# Shaping a minibinder against MsrA

The target is a bacterial peptide methionine sulfoxide reductase, MsrA, an enzyme that repairs oxidized methionine. The site combines helices bearing aromatic and polar side chains with loops carrying several charges.

Target sequence: MKKTVYLAGGCFWGAEHFLKMIDGVLETTVGYANSRQASPSYQEVCTGDTDAAECVEVRYDPERVPLNDLLGLFFKIIDPTSIDRQGEDRGRQYRTGIYYTDPADETVIRDALERLSHDYTAPIAIETMPLQNFYNAEEYHQDYLVKNPGGYCHVPQGKFMIAKRYRNHAPESSAAPDILPFADRPAEEAKNLAE

Starting minibinder, 89 residues: GAEEEYLRDLQAIYEAIQEIRRMVARASPSDPRALREIERAIRRVIRMIGRFDRKHAALIKRAELQRKLMYVLYQFRPAVQLLLALLEQ

Every statement about binding here rests on calculation: the structures and outcomes are all computed, and none is measured.

The starting binder meets the target through helices 2 and 3. These lie against the target helices holding Q43 and Y140, and helix 3 also reaches the target loop containing D89 and R90.

## Helix 2 and the middle of helix 3

What does E39R, a charge reversal in binder helix 2, do to the starting design?

Computed binding goes down, so the start is retained. Binder E39 has no persistent partner on the target, and the variant cannot be placed reliably. The contacts leave this loss unexplained.

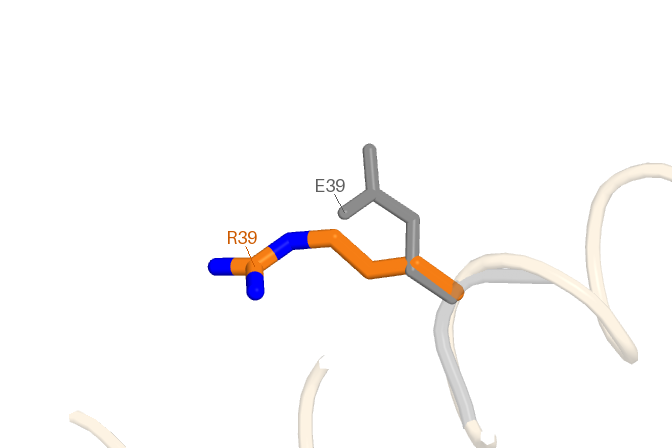
E39R laid onto the earlier pose, with the old side chain gray and the new one orange; target residues, blue in close-ups, are too distant to be drawn. Dashes in these pictures mark polar contacts in a single prediction; the text counts only contacts that most of the models share.

How does L69F, in binder helix 3, fare?

It outperforms the start in silico by a wide margin and becomes the best design so far. Both leucine and phenylalanine rest against target Y140, but a flat ring plausibly offers that tyrosine a better matching surface. Elsewhere, binder D53, L73 and R77 gain packing against target Y140, Y42 and Y94, respectively, while binder I46 loses touch with target E44.

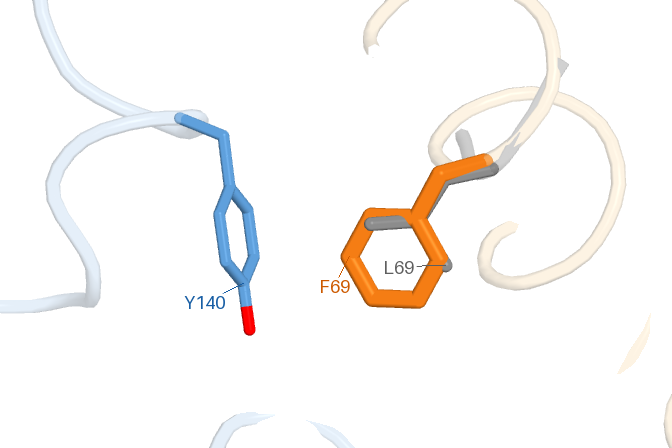
L69F beside target Y140.

What happens when helix 3 takes F69Y and L73F together?

The pair is predicted to be strongly deleterious, and neither edit is kept. Binder Y69 still lies against target Y140. Where binder L73 touches target Y42, the bulkier F73 also reaches Q43, Y140 and H141.

Binder D53 loses its hydrogen bond and packing with target Y140, which suggests that the added bulk disturbs the fit. A new salt bridge between binder E88 and target R85 does not compensate. This variant cannot separate the effects of its edits.

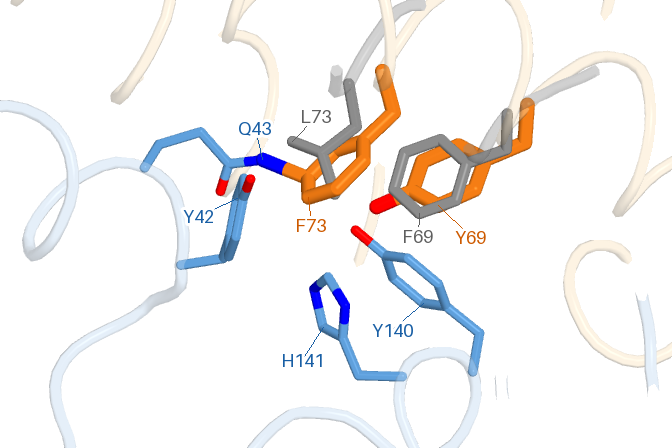
F69Y and L73F with target Y42, Q43, Y140 and H141.

## Helix 2 opposite target Q43

What is the effect of introducing an acid with I46D?

Computed binding drops sharply, and the edit is discarded. Binder I46 sits against target Q43, whereas the aspartate variant finds no dependable placement. A likely reason is that partly burying a charge costs favorable interactions with water, and nearby target E44 may repel it as well.

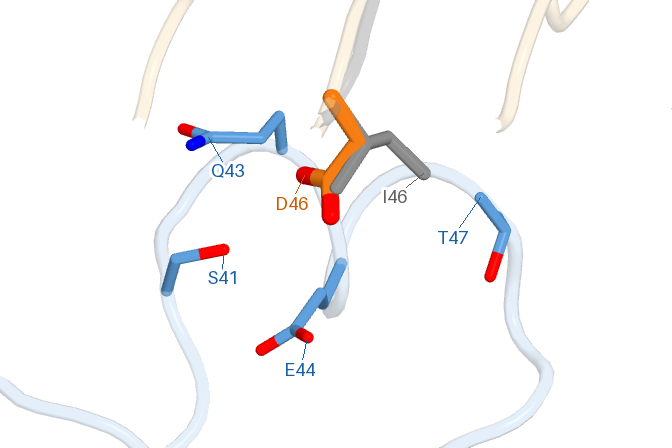
I46D laid onto the earlier pose, with target S41, Q43, E44 and T47.

How does I49L compare, one turn along the helix?

It is predicted to be neutral, so binder I49 stays. Either side chain leans on target Q43. The two have the same size and similar hydrophobicity, and this contact seems indifferent to where they branch.

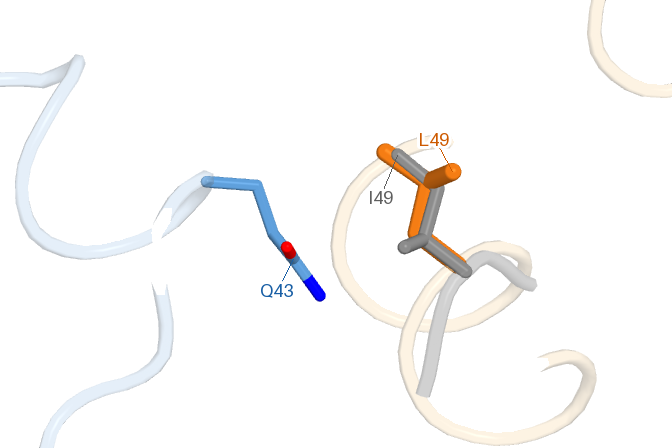
I49L beside target Q43.

What follows from shortening a side chain with I46V?

Computed binding goes up, and V46 joins F69 in the best design so far. Valine keeps the contact with target Q43 and adds one with E44, while binder Q81 stops packing against target R90. Valine remains hydrophobic and branched, and its smaller size may let the helices settle together more comfortably.

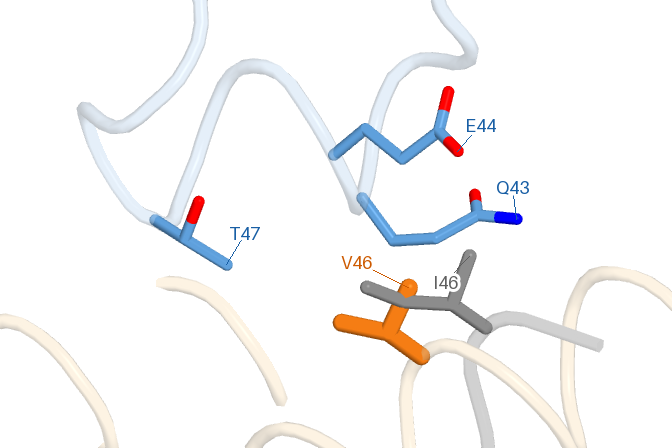
I46V with target Q43, E44 and T47.

## Helix 3 and the edges of the site

Where does Q81S, toward the end of binder helix 3, leave the design?

The edit is predicted to be beneficial and is carried forward. Binder Q81 only grazes target E88, D89, R90 and Y94, but serine forms a hydrogen bond to the backbone of target R90. Binder M70 also gains contact with target W13. A short polar side chain probably suits this gap, since it reaches the loop with little flexibility to give up.

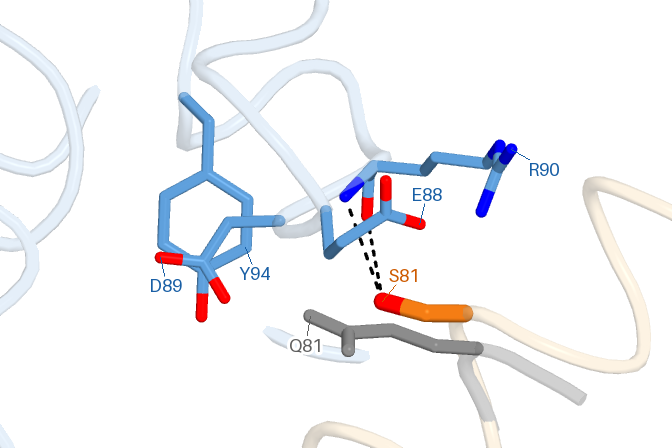
Q81S with target E88, D89, R90 and Y94.

What does L73F do on its own?

It underperforms badly in silico, so binder L73 remains. Both side chains contact target Y42 and Y140, but with the ring present, binder D53 loses its packing on target Y140 and binder M70 loses target H141. The bridge from binder E88 to target R85 appears again.

The ring seems to displace its neighbors. L73F could therefore account for the earlier paired result, leaving the effect of F69Y unknown.

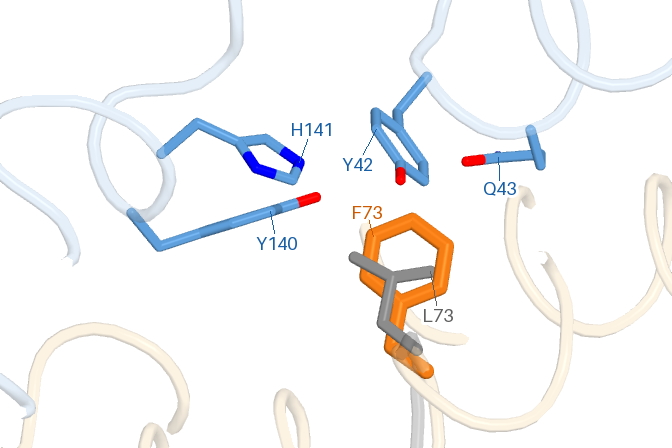
L73F among target Y42, Q43, Y140 and H141.

How do R43L in helix 2 and P78R in helix 3 perform together?

Computed binding rises, and both edits enter the best design so far. Binder R43 gives up a salt bridge with target D49, and the leucine merely brushes T47. Binder P78 has no lasting target contact, whereas R78 hydrogen bonds to the backbone of target E88, as binder S81 now does too.

A firmer hold on the loop may outweigh the lost bridge, and removing proline may steady the helix. Neither edit is tested alone, so the credit belongs to the pair.

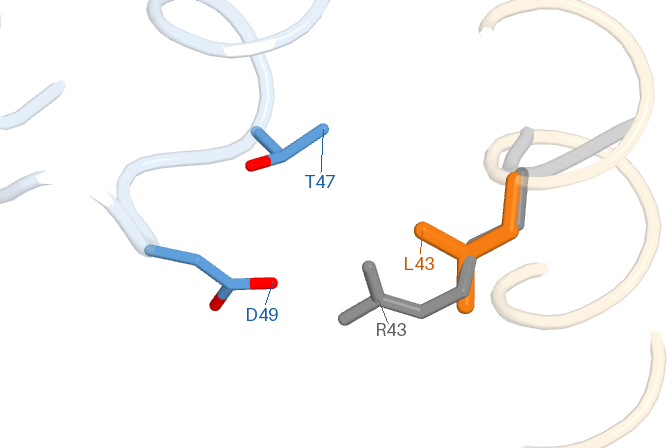
R43L with target T47 and D49.

## Around target Y140 and Q43

What comes of M70I, in binder helix 3?

Computed binding is essentially unchanged, and M70 is retained. Both side chains nestle among target W13, Y140, H141 and Y144, although binder R77 loses contact with target C11 in the variant. This aromatic patch apparently accepts either hydrophobic shape.

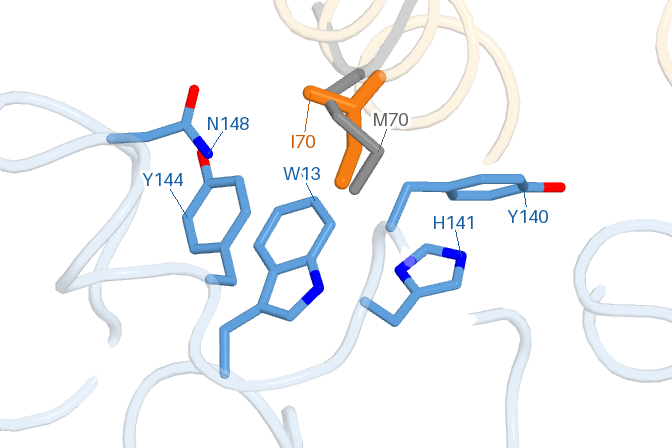
M70I with target W13, Y140, H141, Y144 and N148.

And what of I60L, in binder helix 2?

The variant performs about equally in silico, so I60 stays. Isoleucine rests on target Y140 while leucine only skims it, and binder R77 again loses target C11. Neither contact appears decisive.

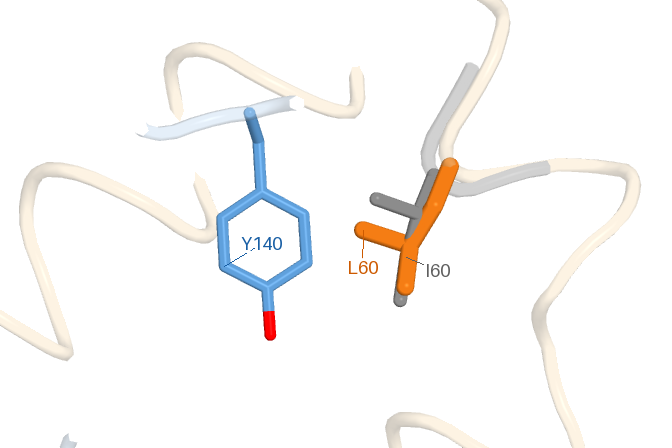
I60L beside target Y140.

How does I49L behave now that other positions have changed?

Once more it is predicted to be neutral and is not adopted. Either residue contacts target Q43, while binder R77 trades packing on target C11 for Y42. Agreement across two backgrounds supports the view that these isomers are interchangeable here.

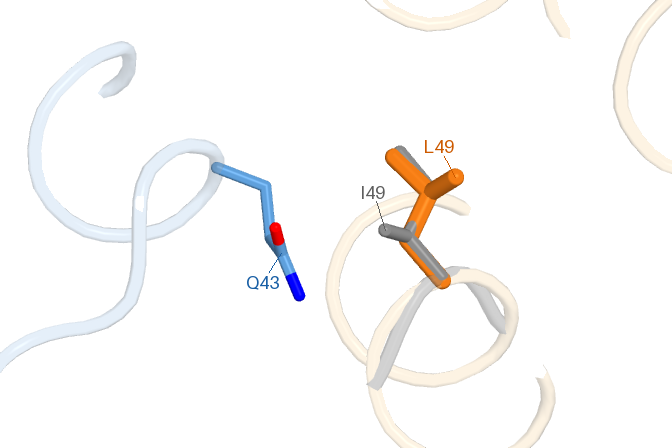
I49L in the later background, beside target Q43.

What results from combining V46I with F69I?

Computed binding goes down, so the binder keeps V46 and F69. Position 46 touches target Q43 either way, but I69 lacks the steady contact that F69 makes with target Y140. Losing the ring and undoing the earlier valine edit could both contribute, in unknown shares.

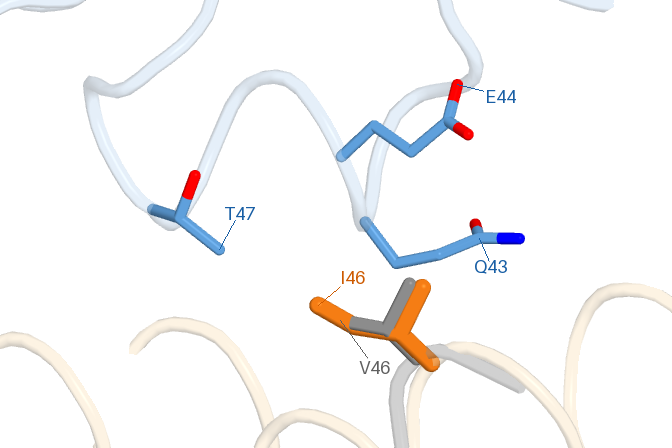
V46I with target Q43, E44 and T47.

## The two ends of helix 3

What does Q66W do near the start of the helix?

It is predicted to be highly deleterious and is dropped. Binder Q66 lies against target Y140, but with tryptophan the complex has no trustworthy arrangement. The large ring may not fit, though there are no reliable new contacts to confirm this.

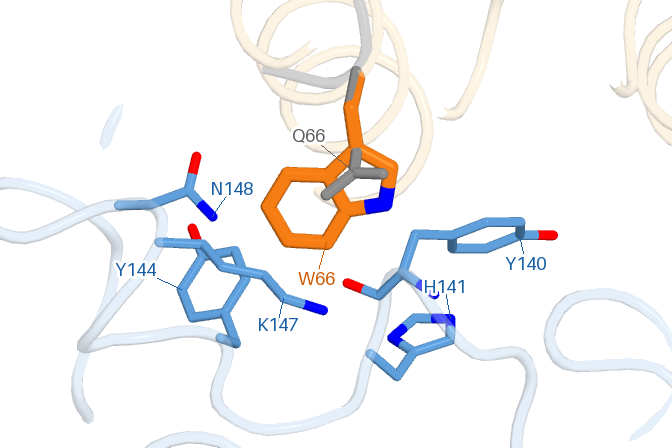
Q66W laid onto the earlier pose, with target Y140, H141, Y144, K147 and N148.

How does the binder edit E88W fare at the far end?

Computed binding holds level, and the glutamate stays. Its salt bridge with target R90 gives way to tryptophan packing against target D84, R85 and R90. Binder S81 gains a hydrogen bond to target R90, but binder R78 comes close to that same positive charge. Gains and losses may roughly cancel.

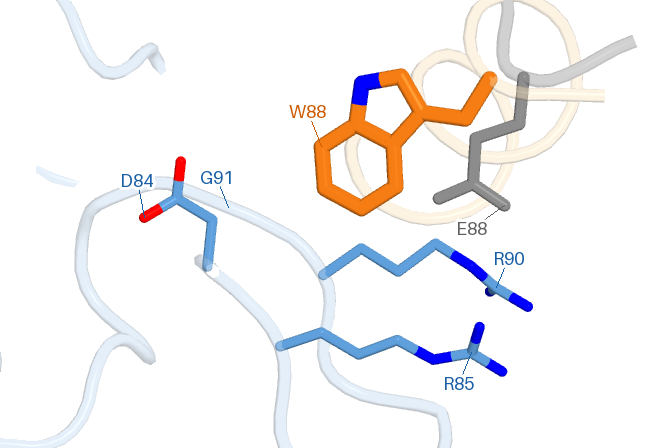
Binder edit E88W with target D84, R85, R90 and G91.

## The whole interface

The best design overall carries R43L, I46V, L69F, P78R and Q81S. It far outperforms the start in silico, and its interface is predicted with confidence.

Final sequence: GAEEEYLRDLQAIYEAIQEIRRMVARASPSDPRALREIERAILRVVRMIGRFDRKHAALIKRAELQRKFMYVLYQFRRAVSLLLALLEQ

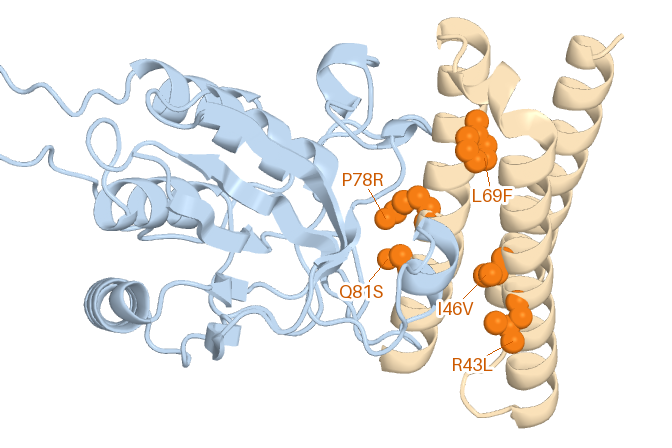
The final complex, with the target pale blue, the binder pale orange and side chains that differ from the start as orange spheres.

The predictions favor a closely fitted hydrophobic core around target Y140: phenylalanine at binder position 69, leucine at 73, and methionine or isoleucine at 70. Opposite target Q43, they favor valine at binder position 46 and accept isoleucine or leucine at 49.

At the target loop from E88 to R90, they favor hydrogen bonds to the backbone, supplied by a small serine at binder position 81 and by R78, which is supported only together with L43. Binder R77 forms a salt bridge with target D89 and hydrogen bonds with Y42 and Y94. Binder Y74 and F76 add packing, and binder D53 hydrogen bonds to target Y140, but alternatives at these four positions are untested.

The predictions argue against aspartate at binder position 46, arginine at 39, tryptophan at 66 and phenylalanine at 73. On this aromatic surface, an added ring appears to help only where it fits without disturbing its neighbors.